Client: Which surface does this nanobody cover on the LytTr DNA-binding domain protein from Fructobacillus?

Target: MKSHFHANHNLGPDEIEVTVSAADQGPVVNQLLDYLDAFQTSQPTVLTVKTADEIRLIKIDDIIYVTILEDILSIVTKTTVIEVRERLAHFQARTNPQKFVQISRHALINLDHLTSLSNSFSGNMTAHLLGNHQVTVSRRYVKNLTQRFGL

Starting binder: QVQLVESGGGSAQPGGSLRLSCAVSGSIGNNPKMGWFRQAPGKQRELVARINTVSGSKNYADSVKGRFTISRDNGWNTVYLQSNSLKPEDSAVYYCNVKGIPEEDDEEEDYWGQGTQVTVSS

This is the structural model for those sequences.
């Protein structure tokens, strides 16, 4: 296997493009592509949030899910719930979209803490999360979520 | 469909107590806030007490702090208002309110009860 670096100035400063060249796409190439998909660039491990009273540091791995109502984001962690005024899309952009998946217009879940999915009314599902948390997956988001597991 | 059924209103003497209940039926979605508003004749509807069901954060009007307590029954969608040390100025129609994101619409919605009268003798 040969590798070399090629600079591409059309890419952003943290973007990497990987090209795999082989005679055909066989099992070894598929394994390499799976490894590259699992390889993540540098990801934040801690977020800062401004609450009403303070600036909080939150370990991303401690976040189970987030919900938003009336422009107040509730960040549910393993130990506490933190309220901040932040839009859901802005919060999601500061995290890892491979880990934090939108499951409705108003909620994200951390896939690392998803334990099961069960059916609910009208094509919705219930996401069961670490700590016996339950969050409704809107039917419009069900296929995006289940496709991440090959379902 | 979300429905709110209020109970526990009525008459009280000054210094007395009432416990208001609101049973919520239907799907209210992920992140409801539940609470009580009130409206006296000729006045605007005002917040009395509200709870964020995700965080447990409670918000009270200044006029009721220390006298009223909001609570809920986990998993059964009932919200309570324990109203102690009642005053004549607490006389109003009390409305249960739920703000949530119903499963079918994925939009923020307000739901209101029909109201229950609280009357404190002068």

Consultant: It covers strands and loops bearing the target's hydrophobic L69, acidic E70 and E83, and basic R105. All structures and binding effects here are computed, not measured. Numbering runs sequentially along each chain, without an antibody scheme.

Client: What about V54E, K99F and D106H? Binder V54 rests against target S74, K99 forms a salt bridge with target E70, and D106 hydrogen-bonds to target R105 and H106.

Consultant: This variant is predicted to impair binding severely. No reliable pose emerges, though losing the charges at 99 and 106 could contribute.

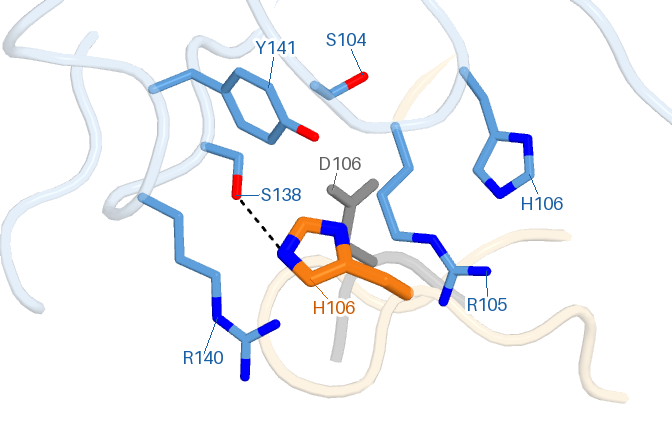
D106H with target S104, R105, H106 and S138, showing the old side chain gray, the new orange and target residues blue. In every panel, a dashed line is a polar contact in that particular model; only those that persist from model to model count as bonds in the text.

Client: And N31K with R50W? N31 hydrogen-bonds to target T67, while R50 pairs with target E70.

Consultant: It comes out behind in the prediction. Neither replacement keeps a steady contact, so specific polar interactions seem to be lost with little in return.

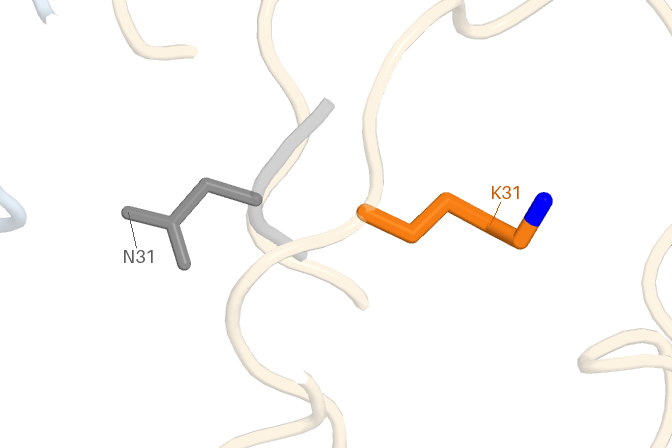
N31K, with the old binder laid onto the new pose and no target residue near enough to draw.

Client: How do K33R and E108R fare? Both original residues touch target L69; K33 pairs with target E70, and E108 hydrogen-bonds to its backbone.

Consultant: The calculation strongly disfavors them. The charge reversal in CDR3 is a suspect, but there is no dependable pose to examine.

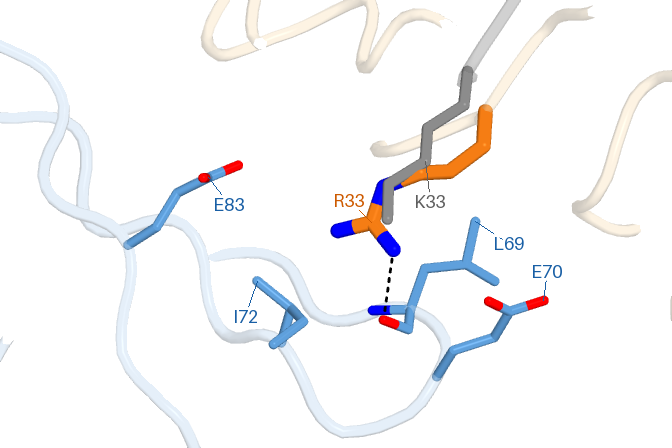
K33R with target L69, E70, I72 and E83.

Client: What of R50K, E103K and D106Q? R50 pairs with target E70, E103 bonds to target N124, and D106 to target R105 and H106.

Consultant: That variant falls far behind, and its placement is uncertain. Making CDR3 less acidic may suit the basic surface nearby poorly.

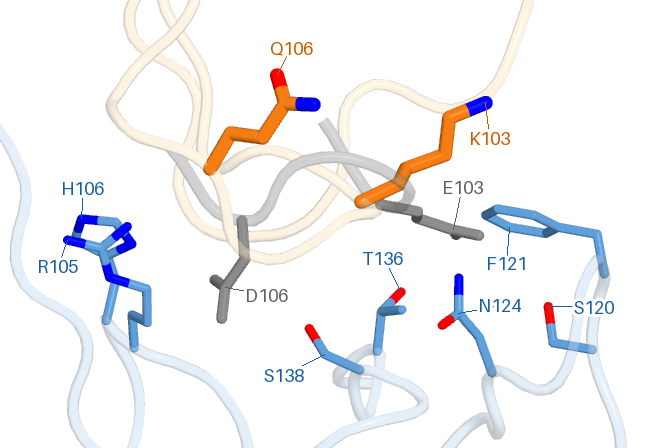
D106Q and E103K with target R105, H106, N124 and T136.

Client: Then S55T and D106P? S55 touches target V81 and bonds to target E83; D106 bonds to target R105 and H106.

Consultant: They are computed to be highly unfavorable, with no convincing pose. Proline lacks both the carboxylate and a backbone NH, which could undo the bonding at 106.

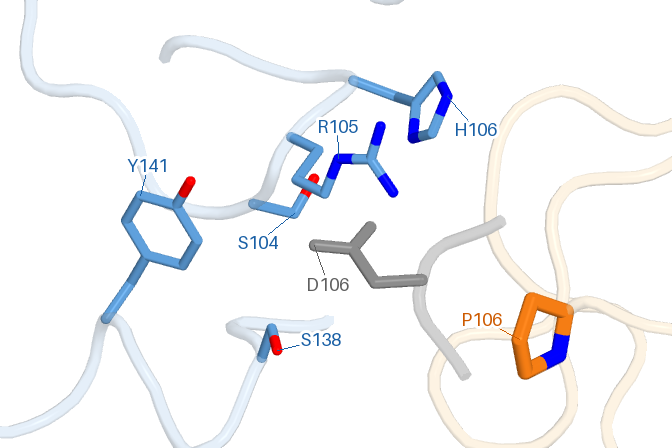
D106P laid onto the earlier design's pose, with target S104, R105 and H106.

Client: How about N31V and D106E, changing the hydrogen-bond partners of target T67 and of target R105 and H106?

Consultant: Predicted binding is greatly impaired, and the pose is unresolved. Valine's side chain cannot hydrogen-bond, and glutamate keeps the charge but may reach too far. Either could be responsible.

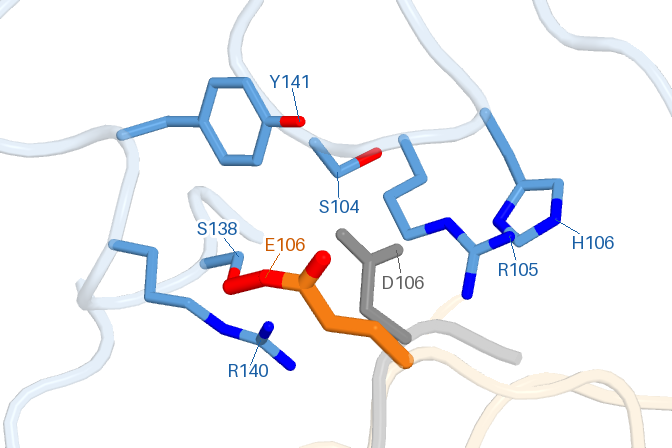
D106E with target S104, R105, H106 and S138.

Client: What happens with K33R and G100A? K33 contacts target L69 and E70; G100 has no steady partner.

Consultant: This pair is predicted to improve binding and replaces the starting design as the baseline. R33 touches target L69 without the salt bridge, and A100 has no steady contact. New hydrogen bonds link N30 to target T136, N31 to the target's I68 backbone, and N52 to target S74. The loops may settle differently, though neither substitution can be credited alone.

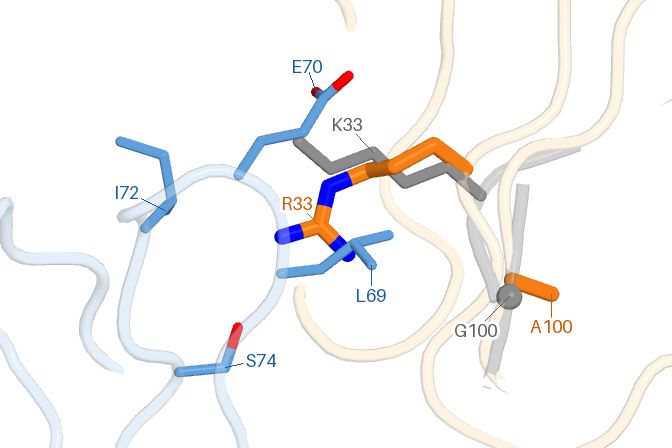
K33R and G100A with target L69, E70, I72 and S74.

Client: And I28L with N30Y? I28 makes no lasting contact, while N30 bonds to target T136.

Consultant: The calculation disfavors this variant. Y30 lies against target T136 and bonds to target S104, but V54 leaves target T67. These contacts don't clearly explain the result.

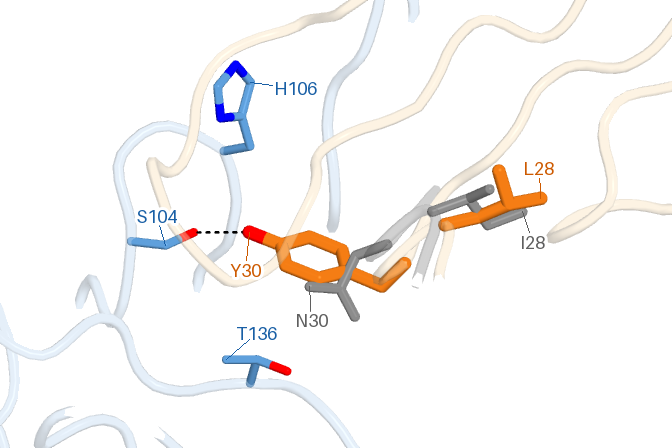
N30Y and I28L with target S104, H106 and T136.

Client: What about N31Y, K99Y and E107Y? N31 bonds to target T67 and I68, K99 pairs with target E70, and E107 with target R105.

Consultant: They come out far behind. Of the tyrosines, only Y99 keeps a contact, with target L69. R33 gains a salt bridge to target E70 as R50 loses its own. Aromatic bulk apparently compensates poorly for the lost polar pairings.

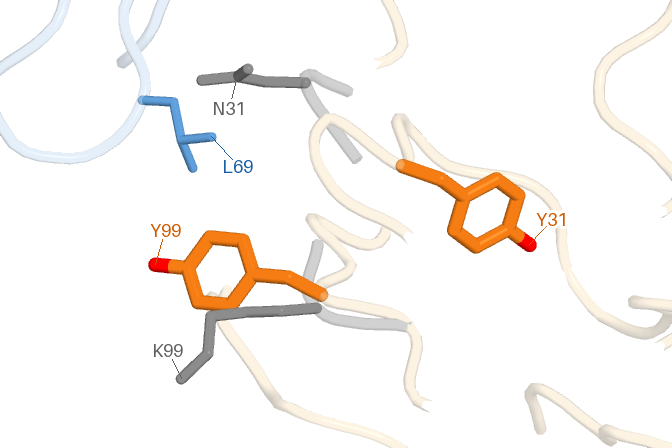
N31Y and K99Y with target L69, the old binder laid onto the new pose.

Client: Consider R33H and S55A. R33 touches target L69, and S55 contacts target V81 and E83.

Consultant: These are computed to be unfavorable. H33 adds contacts with target E70 and I72, but A55 keeps only target V81, and N31 loses its hydrogen bonds. The losses probably outweigh the gains.

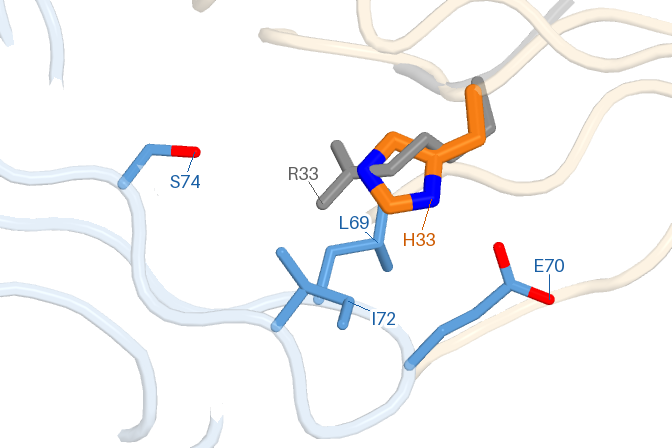
R33H with target L69, E70, I72 and S74.

Client: And S57A with D106Q? S57 grazes target E83; D106 sits against target S104 and bonds to target R105 and H106.

Consultant: The pair is predicted to impair binding. A57 still grazes its neighbor, whereas Q106 now only brushes target R105 and H106, pointing to aspartate's lost bonds as the likelier cause.

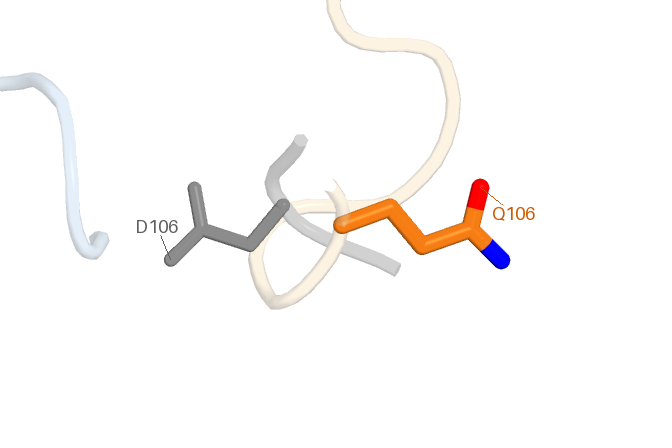
D106Q, with the old binder laid onto the new pose and no target residue within drawing range.

Client: How do N31R and E107Q do? N31 bonds to target T67 and I68, and E107 pairs with target R105.

Consultant: They are heavily disfavored. R31 finds no stable partner, and neutral Q107 loses the salt bridge. Arginine may be too long for a site that suits asparagine.

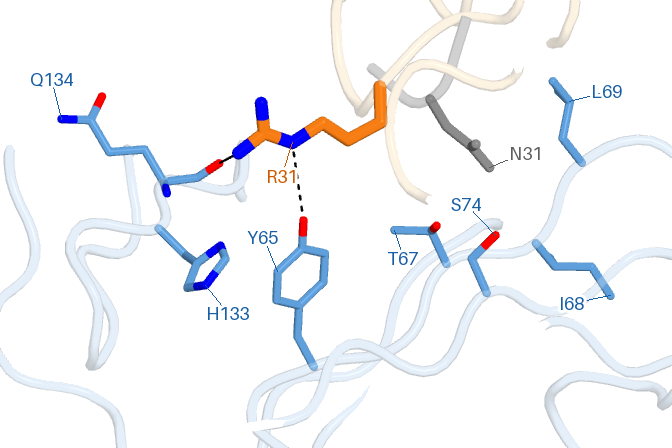
N31R with target Y65, T67, I68 and L69.

Client: What of R33Y, S55K and E108L? R33 touches target L69, S55 bonds to target E83, and E108 to the target's E70 backbone.

Consultant: The prediction puts this variant far behind. Y33 retains target L69 and K55 gains a salt bridge with target E83, but L108 cannot make the backbone bond, and R50 loses target E70. Disruption around that loop may cost more than the new pairing returns.

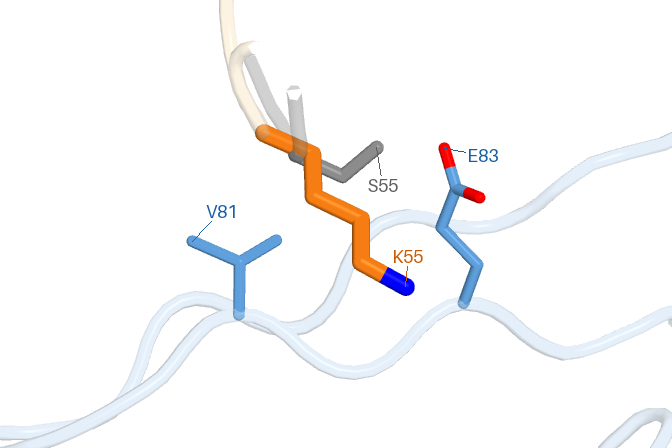
S55K with target V81 and E83.

Client: Then K99V and E107T, where the existing residues form salt bridges with target E70 and R105?

Consultant: They come out behind. V99 still touches target L69 and E70, but both salt bridges disappear, as do N31's hydrogen bonds. Nonpolar contact alone seems insufficient here.

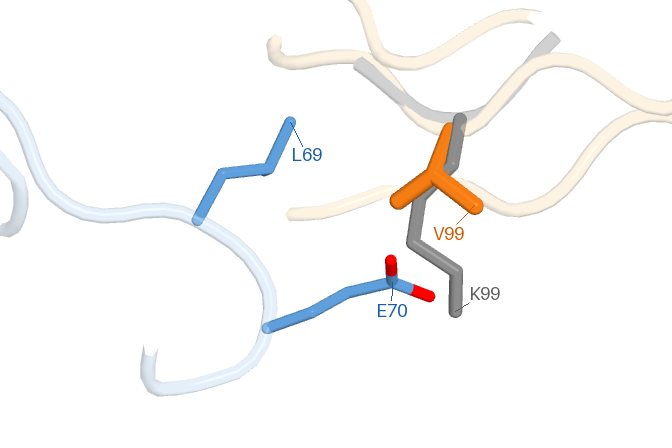
K99V with target L69 and E70.

Client: And K99D with E108I? K99 pairs with target E70, while E108 bonds to its backbone and touches target L69 and H106.

Consultant: These are predicted to impair binding sharply, leaving no trustworthy pose. D99 may repel target E70, and isoleucine's side chain offers no hydrogen bond.

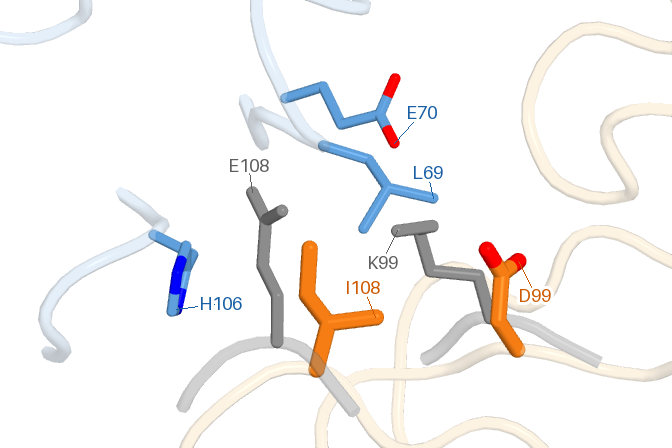
E108I and K99D with target L69, E70 and H106.

Client: How about N30Y, P32F and K99R? N30 bonds to target T136, P32 has no steady contact, and K99 meets target L69 and E70.

Consultant: The calculation favors this variant, which becomes the baseline. Y30 lies across target T67, V135 and T136, F32 skims target L69, and R99 keeps the salt bridge to target E70, now joined by R33. Broader packing with the charge preserved may explain it. Since N30Y also appears in a disfavored variant, its value may depend on the accompanying substitutions.

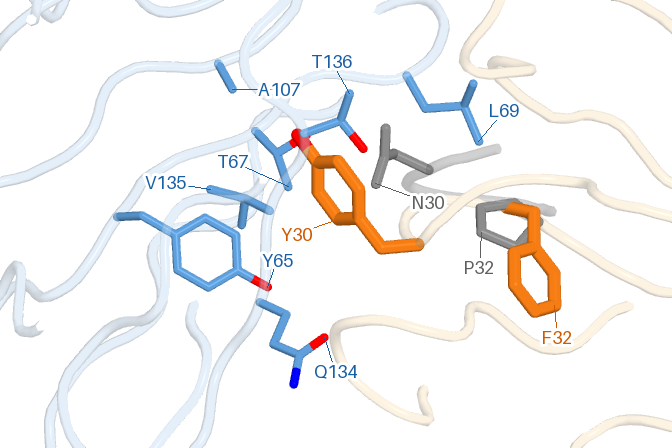
N30Y and P32F with target Y65, T67, L69, V135 and T136.

Client: What about R33K, R99E and I101M? Both arginines pair with target E70, and I101 touches target L69 and H106.

Consultant: They are computed to be very unfavorable. K33 keeps its salt bridge and M101 retains only target H106, while E99 puts a negative charge beside target E70. That repulsion plausibly dominates, despite new CDR3 salt bridges elsewhere.

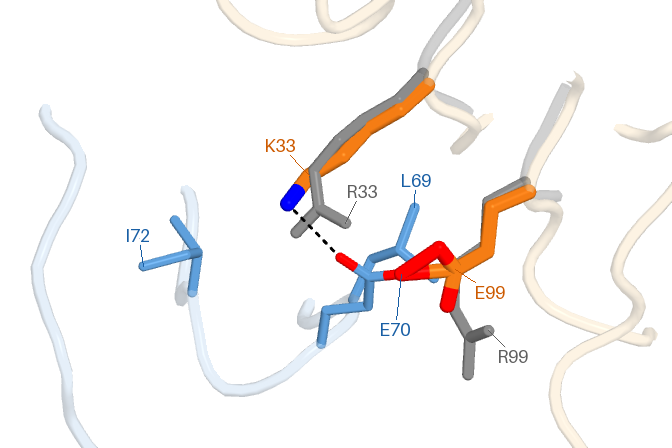
R33K and R99E with target L69, E70 and I72.

Client: And T53S with P102D? Neither original residue steadily touches the target.

Consultant: This variant comes out ahead in the prediction and is the new baseline. The replacements make no steady contact either, but Y30 reaches target Y65, and E104 gains a hydrogen bond to target S122 and a salt bridge to target R139. Some contacts lapse, including R33's salt bridge. The benefit looks indirect, perhaps through loop shape or charge.

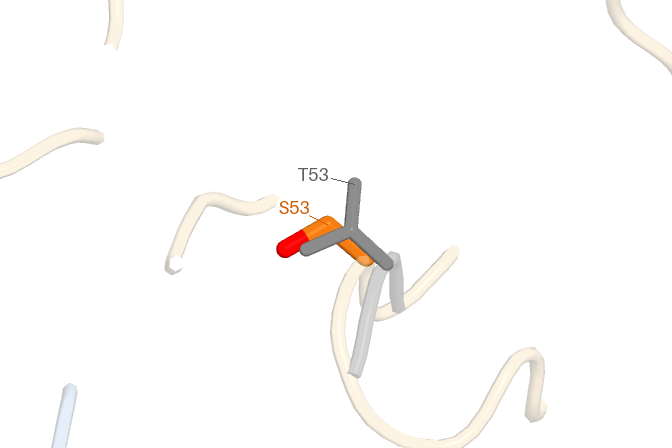
T53S, with no target residue close enough to show.

Client: Which design is best overall?

Consultant: That baseline, which is predicted to bind far better than the start and has a confidently modelled interface. It carries N30Y, P32F, K33R, T53S, K99R, G100A and P102D.

Final binder: QVQLVESGGGSAQPGGSLRLSCAVSGSIGYNFRMGWFRQAPGKQRELVARINSVSGSKNYADSVKGRFTISRDNGWNTVYLQSNSLKPEDSAVYYCNVRAIDEEDDEEEDYWGQGTQVTVSS

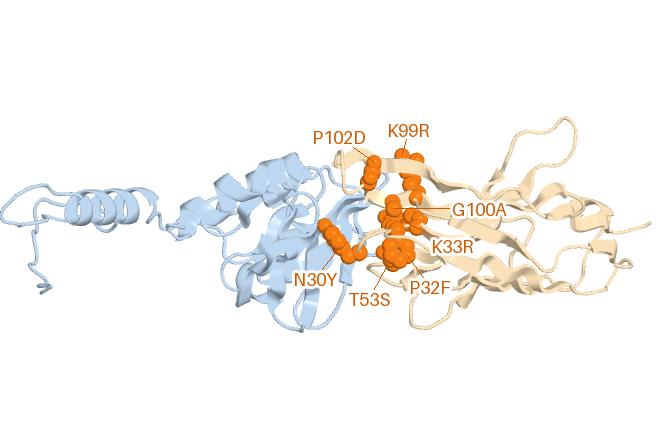
The final complex, with the target pale blue, the binder pale orange and side chains differing from the start as orange spheres.

Client: So what does this target want from a binder?

Consultant: The predictions favor charges matched patch by patch. Positive side chains at binder positions 50 and 99 face target E70, while acidic E104 and E107 meet target R139 and R105. They also favor well-placed hydrogen bonds: N31 to target T67 and I68, small polar residues at 52, 55 and 57 to target E83, D106 to target R105 and H106, and E108 to the target's E70 backbone. Packing comes from aromatic Y30 on the target's Y65 and V135 patch, R33 on target L69, V54 on target T67 and S74, and I101 on target H106.

The predictions argue against replacing N31 or D106, removing the positive charge at 99, or giving up the acids at 107 and 108. Every variant doing so falls behind, although substitutions always come in combination, so each position's role remains an inference.